# Shaping a nanobody against a Clostridium beijerinckii phage protein

An aspartate, set between an alanine and a pair of isoleucines, puts a negative charge into an otherwise hydrophobic stretch of strand. With nearby helices and loops, this strand forms the site on our target, a phage protein from Clostridium beijerinckii, or possibly one domain of it. The binder is a 126-residue nanobody. All structures here are computed, and every verdict on binding is drawn from those models rather than from measurement.

Target sequence: MGTKMTIFFRKSTGDLADIIQGEQTMDMYGELKTDYELIYSFVVVDFDEYVMKNSRLFCIVDGKVKLKDVDELKKYM

Starting nanobody: EVQLLESGGGLVQAGDSLRLSCAASGRTFSILAMGWFRQAPGKEREFVAAIFLYSGTTYYADSVKGRFTISRDNAKNTVYLQMNSLKPEDTAIYYCAAVEPLSIYSNYEADAYDYWGQGTQVTVSS

Modelled complex:
């Protein structure tokens, strides 16, 4: 699956946790899966090198990759 | 916390094979994946291969796909890199690396790996 990537994210906030090239599921966490499924989920999307290298700028909203509002966050810093 | 020890490097001729080993010790229960990076003189460290310890899933750089195989021995907390059909451009210091889960991991980016070995030299003469 060279054209896909899997983004693991915290369900409550959309914050990215891990990004893995290819199609993966929570099974990749092995014995940790049961605990991690309580907090994290995943989406499989088209491979995007910019998102992979700049993951801190993105989050997941309604199952989709979205830019965070970095400028809004900077107003309150 | 986690220590990584590489071995198996050396000087070989083009077309030869080598097998690198990386033994992990310490808090090895916290390792999601282990991998290999390499660095030639004057170049940046580049991704070679990775294996996910729980799923067994493997990833390879395009330049080594079909020639290199990464594998794991769960009982020994060791990963191996079998390097076949070696070429002069494979000459580099090979580094073992490891990453903890949920640390914003990207298997191709050196910055995403938490632990590193000291490296082992592989030299392939033409």
């Amino acid at each position: 699956m060279g054209t896909k990537m899997t983004i693991f994210f915290r369900k409550s906030t959309g914050d990215l946790a891990d990004i893995i090239q290819g199609e993966q599921t929570m099974d990749m966490y092995g014995e940790l899966k049961t605990d991690y499924e309580l907090i994290y989920s995943f989406v499989v999307v088209d491979f995007d090198e910019y998102v992979m290298k700049n993951s801190r700028l993105f989050c997941i909203v309604d199952g989709k990759v979205k830019l965070k509002d970095v400028d809004e966050l900077k107003k309150y810093m | 916390e986690v220590q990584l020890l590489e071995s198996g490097g050396g000087l070989v001729q083009a077309g030869d094979s080598l097998r690198l080993s990386c033994a992990a010790s310490g808090r090895t229960f916290s390792i999601l994946a282990m991998g290999w990076f390499r660095q030639a003189p004057g170049k940046e460290r580049e991704f070679v291969a990775a294996i996910f310890l729980y799923s067994g899933t493997t990833y390879y750089a395009d330049s080594v796909k079909g020639r290199f195989t990464i594998s794991r021995d769960n009982a020994k907390n060791t990963v191996y890199l079998q390097m076949n059909s070696l070429k002069p451009e494979d000459t580099a210091i090979y580094y073992c690396a490891a990453v903890e889960p949920l640390s914003i991991y990207s298997n191709y980016e050196a910055d995403a790996y938490d632990y590193w070995g000291q490296g082992t030299q592989v030299t392939v003469s033409s």

Numbering is sequential along each chain, not by an antibody scheme. Target residues are always marked as such; all others are the binder's. Each variant is built on the running best and compared with it.

## F52Y + E109D

Problem: What follows from adding a hydroxyl in CDR2 and shortening an acid in CDR3?

Solution: The predicted effect is neutral, and the starting design stays. Y52 rests against target I20 and M28, as F52 does. The shorter D109 gives up the salt bridge to target K53, while Y108 gains contact with target M52, which may compensate.

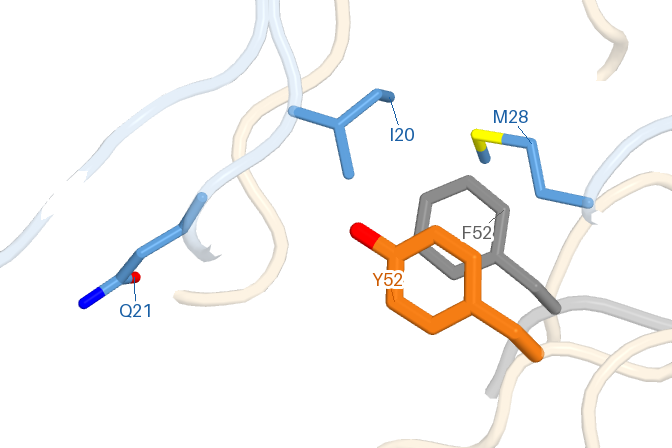
F52Y beside target I20, Q21 and M28, with the old side chain gray, the new one orange and target residues blue. Only one of the repeated predictions is pictured each time, with dashes for its possible hydrogen bonds; the description keeps to bonds found in a majority of the models.

## L102E + S103Y

Problem: How does CDR3 respond to an acid and an aromatic side by side?

Solution: The variant underperforms in silico and is dropped. No reliable pose emerges. L102 originally nestles against target Y29, Y36 and Y40 and hydrogen-bonds through its backbone to target D18, so glutamate plausibly brings unwelcome charge. Tyrosine may also be too bulky where S103 only grazes the strand.

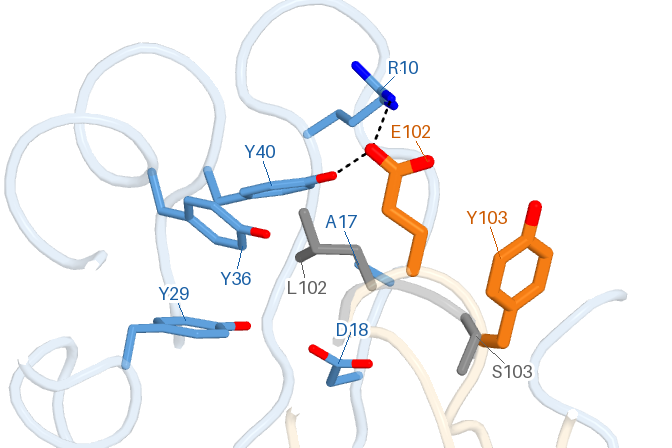
L102E + S103Y with target R10, A17, D18, Y29, Y36 and Y40.

## Y54F + I104G + S106P

Problem: What happens when CDR2 loses a hydroxyl and CDR3 receives glycine and proline?

Solution: The set is predicted to be tolerated, without gain, and is not kept. The ring at 54 shifts from target L32 toward target M28. G104 retains the backbone bond to target A17 and adds one to target S55, while P106 meets target M52. Possibly offsetting this, Y105 loses its hydrogen bonds to target D18 and I19.

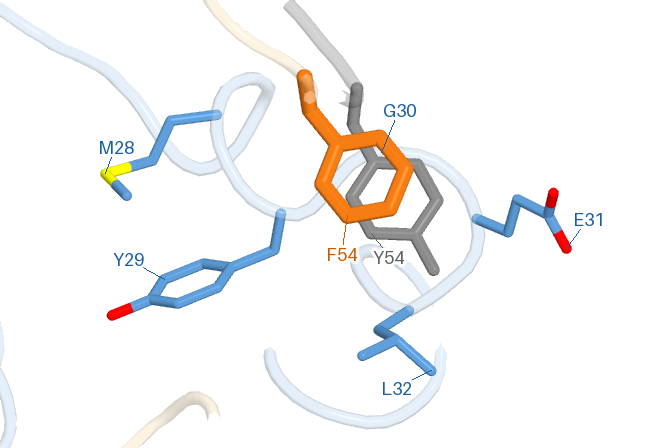
Y54F near target M28, Y29, G30, E31 and L32.

## Y105L + S106P

Problem: How does the same proline fare with leucine before it?

Solution: This pair outperforms the start in silico and becomes the running best. Y105 lies on target D18 and I20 and bonds to the strand, whereas L105 merely brushes target I19. However, P106 settles against target M52, and S55 and T57 in CDR2 gain hydrogen bonds to target Q24. Proline may stiffen the loop into a better overall fit.

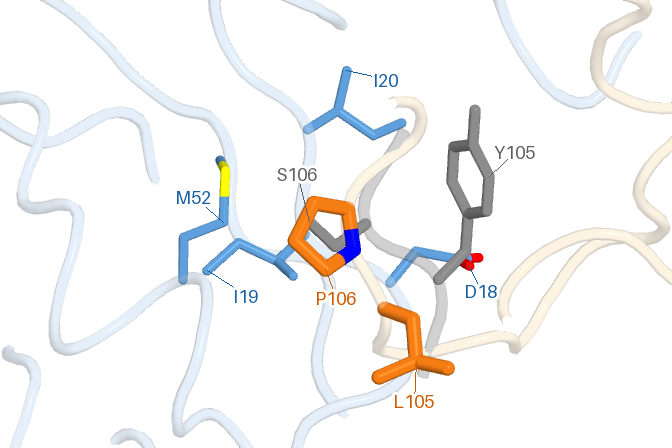
Y105L + S106P with target D18, I19, I20 and M52.

## Y54F + S103D

Problem: What does phenylalanine at 54 do alongside an aspartate in CDR3?

Solution: The predicted effect is negative, so neither mutation is kept. The model cannot place the binder with confidence. S103 hydrogen-bonds through its backbone to target D18, so an acid here could be repelled. That seems likelier than trouble from Y54F, which appeared in a tolerated variant, but neither is isolated.

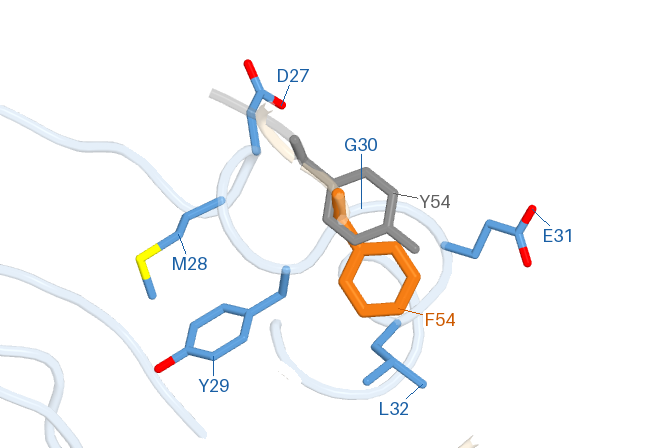
Y54F beside the target stretch from D27 to L32.

## F52Y + I104G

Problem: What comes of combining tyrosine at 52 with glycine at 104?

Solution: The calculation favors the pair, and both carry forward. I104 leans on target A17 and R56. Glycine trades that packing for a backbone-to-backbone bond with target A17 and keeps the bond to target S55, perhaps because it lets the chain approach closely. Y52 holds target I20 but leaves target M28.

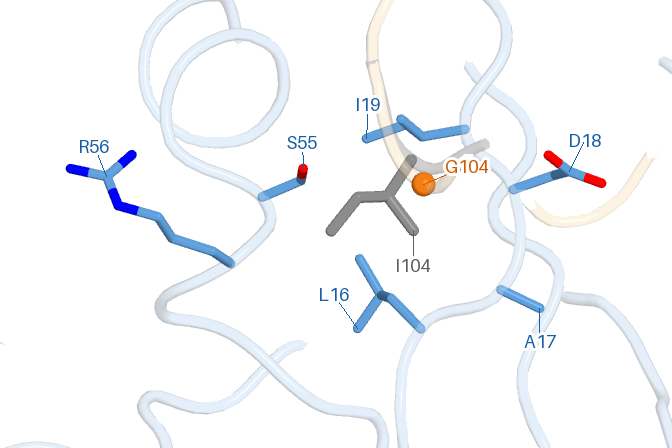
I104G with target L16, A17, D18, I19, S55 and R56.

## Y52F + S55G

Problem: What is the effect of removing these hydroxyl-bearing groups from CDR2?

Solution: It is computed to be strongly unfavorable, and the running best stands. F52 regains target M28, and G55 loses only a faint contact with target Q24. The contacts do not explain so large a drop, though glycine might loosen the loop.

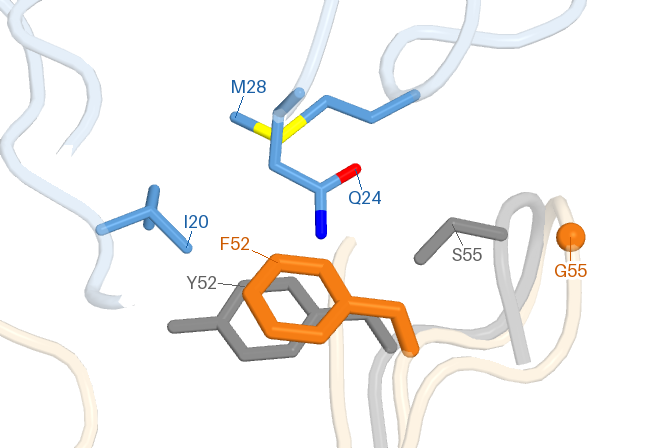
Y52F + S55G near target I20, Q24 and M28.

## Y59L + G104S

Problem: How do leucine in CDR2 and serine in CDR3 change the picture?

Solution: The variant underperforms badly in silico and is set aside. Y59 covers target I20 and Q21 and hydrogen-bonds to the latter's backbone. Leucine, shorter and without a hydroxyl, scarcely reaches target Q21. S104 keeps glycine's backbone bonds, so suspicion falls mainly on position 59.

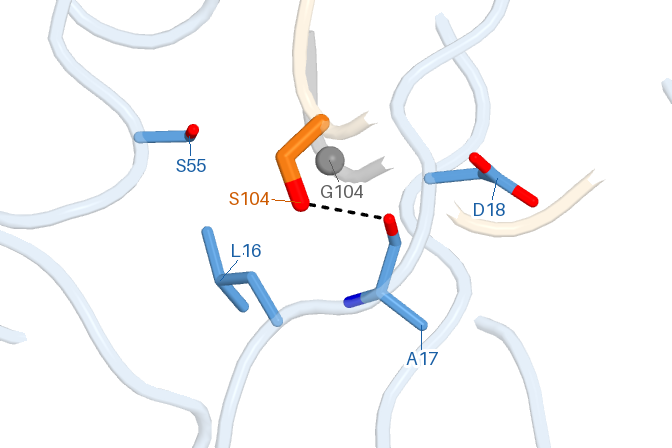
G104S beside target L16, A17, D18 and S55.

## Y54F + L105W

Problem: What happens when tryptophan at 105 accompanies Y54F?

Solution: The calculation disfavors this variant, which is discarded. F54 keeps tyrosine's contacts with target M28, Y29 and G30. W105 only skims target I19 and R56, so its bulk buys little packing, although the contacts show no clear cause for the decline.

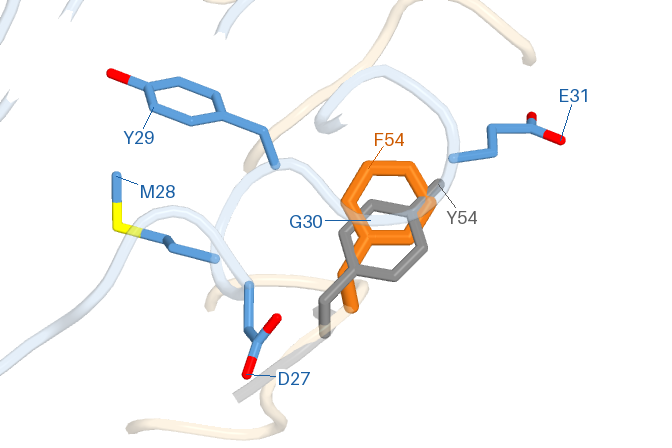
Y54F with target D27, M28, Y29, G30 and E31.

## Y52K + Y59D

Problem: How does CDR2 fare with charges in place of these tyrosines?

Solution: The change is predicted to be severely damaging and is not adopted. No dependable pose remains. Both rings ordinarily lie against target I20, and that hydrophobic side chain probably offers charged groups nothing in return for shedding water.

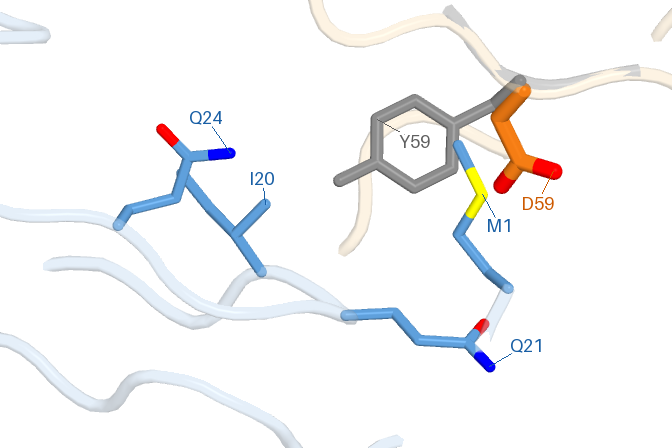
Y59D near target M1, I20, Q21 and Q24, with the variant laid onto the earlier design's pose.

## Y59V + P106W

Problem: What results from shrinking position 59 while enlarging 106?

Solution: The predicted effect is sharply negative, leaving the running best unchanged. V59 makes no lasting target contact. W106 leaves proline's place on target M52 and only grazes target I19 and I20, while G104 loses its bond to target S55. Both loops appear less well anchored.

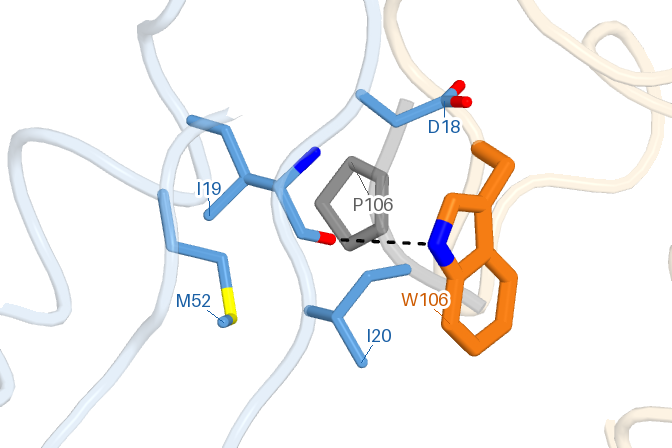
P106W with target D18, I19, I20 and M52.

## L32M + L105V + P106W

Problem: What if that tryptophan comes with valine at 105 and methionine in CDR1?

Solution: The trio is computed to be unfavorable and is dropped. M32 preserves the packing on target M28 and Y29. V105 takes up target I19 and M52, and W106 bonds to the backbone of target I19. Yet Y59 loses target I20, which W106 now touches, and G104 loses target S55. The rearrangement seems to cost more than it returns.

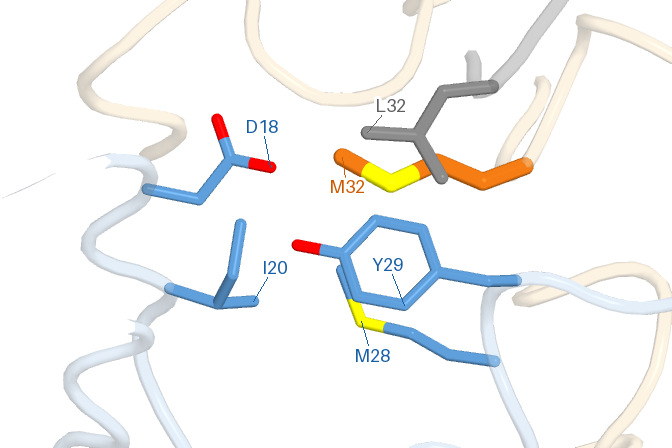
L32M near target D18, I20, M28 and Y29.

## S103H + P106L

Problem: How does CDR3 take histidine at 103 and leucine at 106?

Solution: The calculation heavily disfavors them, and neither stays. H103 keeps the backbone bond to target D18, but L106 finds no stable partner. Again Y59 loses target I20 and G104 loses target S55, consistent with proline helping to set the loop's shape.

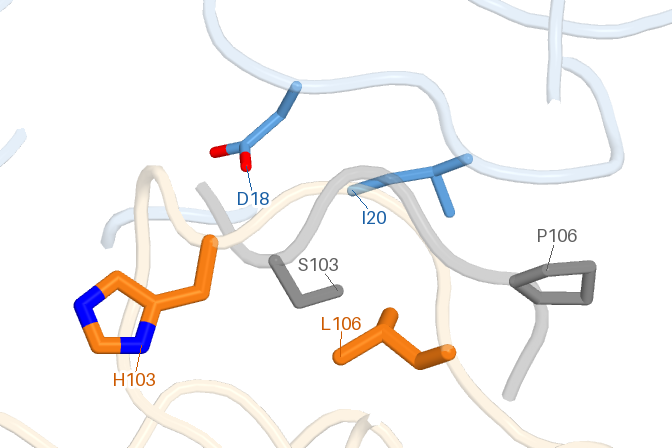
S103H + P106L near target D18 and I20, with the old binder laid onto the new pose.

## V99K + E109D

Problem: What follows when CDR3 gains a lysine and its glutamate is shortened?

Solution: The pair is predicted to be advantageous and becomes the running best. V99 has no lasting target contact, but the long, positive K99 forms a salt bridge with target D18. The backbone of S103 switches from target D18 to A17. Position 109 only exchanges a light touch on target K53 for one on target R56, making lysine the likelier contributor.

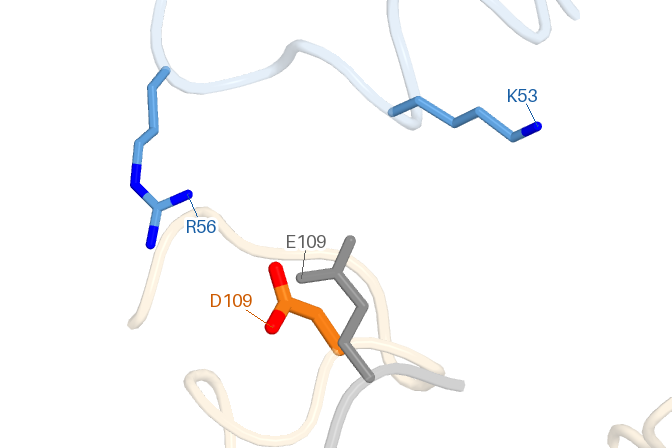
E109D with target K53 and R56.

## Y54F + L102G + Y108F

Problem: What happens when two tyrosines lose their hydroxyls and L102 loses its side chain?

Solution: The predicted effect is positive, and all three carry forward. G102 gives up packing on target Y36 and Y40 but pairs its backbone with that of target A17. F54 moves off target M28 to span target Y29 through L32, and F108 adds target K53 to its contact with target M52. P101 gains target L32 and P106 gains target I19. Glycine may let the loop seat more closely, though the credit cannot be divided.

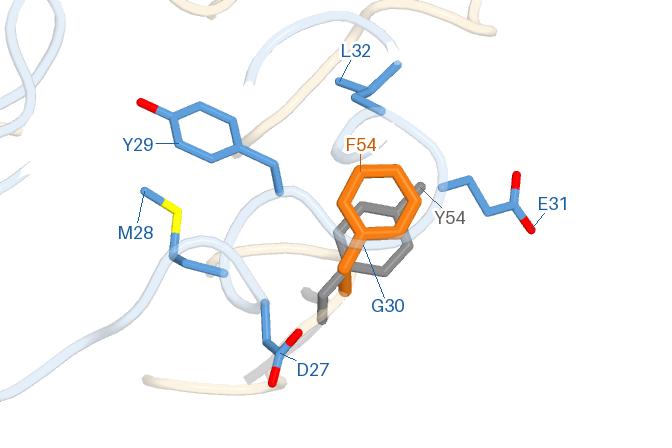
Y54F along target D27, M28, Y29, G30, E31 and L32.

## Y52F + D109R

Problem: How does reversing the charge at 109 work out alongside phenylalanine at 52?

Solution: The variant underperforms in silico and is not retained. In the running best, D109 now forms a salt bridge with target R56. Arginine puts like charges together, and D111's salt bridge and L105's packing with that residue also vanish. Either ring at 52 touches target I20 and M28, so repulsion is the more apparent cause.

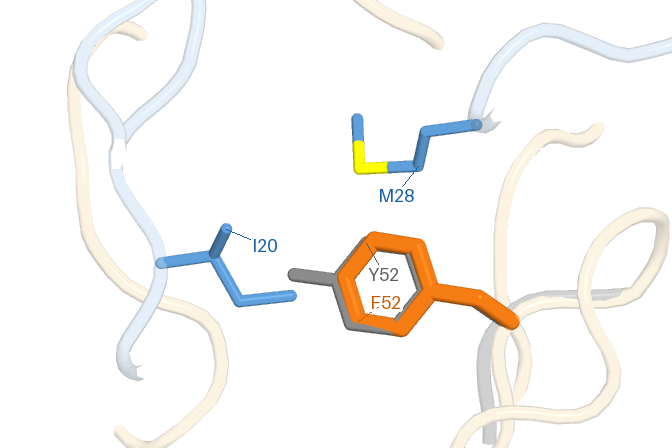
Y52F against target I20 and M28.

## L32I + S103W + L105M

Problem: What do isoleucine in CDR1 and tryptophan and methionine in CDR3 bring?

Solution: Together they are predicted to be highly damaging, and none is kept. I32 loses target M28, and M105 gives up leucine's packing on target R56. W103 reaches target R10, D15, L16 and Y40, but the backbone bonds from 102 and 103 to target A17 disappear. The large ring probably pulls the loop out of register.

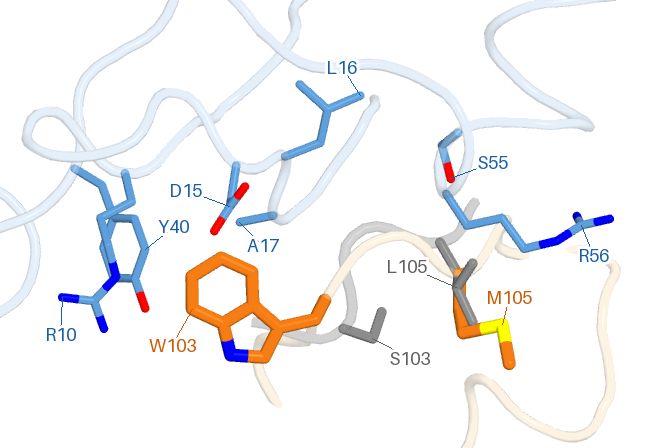
S103W + L105M with target R10, D15, L16, A17, Y40, S55 and R56.

## The resulting design

The best design overall carries F52Y + Y54F + V99K + L102G + I104G + Y105L + S106P + Y108F + E109D. It far outperforms the start in silico, and its interface is predicted with confidence.

Final nanobody: EVQLLESGGGLVQAGDSLRLSCAASGRTFSILAMGWFRQAPGKEREFVAAIYLFSGTTYYADSVKGRFTISRDNAKNTVYLQMNSLKPEDTAIYYCAAKEPGSGLPNFDADAYDYWGQGTQVTVSS

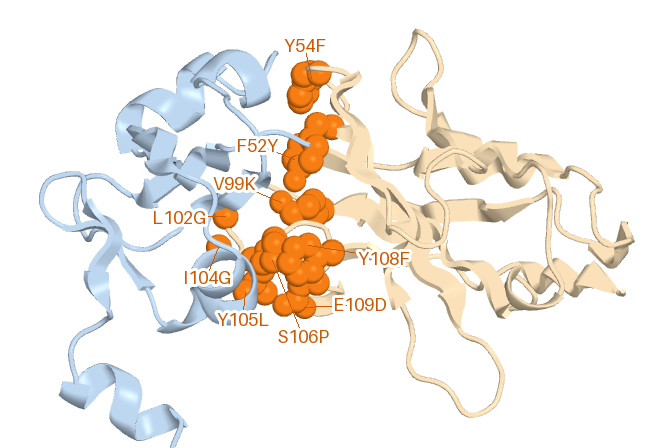
The whole final complex, with the target pale blue, the binder pale orange and side chains that differ from the start as orange spheres.

## What this target wants

The predictions favor a hydrophobic and aromatic surface over target I20, M28 and Y29, supplied by L32, Y52, F54, Y59 and P101. Tyrosine suits 59, where it both packs and bonds to the backbone of target Q21. Position 54 takes either tyrosine or phenylalanine.

In CDR3 they favor small residues, G102, S103 and G104, whose backbones bond to target A17. These are followed by leucine at 105 against target R56, proline at 106 against target I19 and M52, and an aromatic ring at 108 against target M52 and K53. Charges should complement the target, with K99 facing target D18, and D109 and D111 facing target R56.

The calculations disfavor variants that replace Y59 or P106, put bulk at 103 or an acid at 102 or 103, bring charges against target I20, or place a positive residue beside target R56. Since the mutations came in groups, these preferences are inferred from patterns across variants.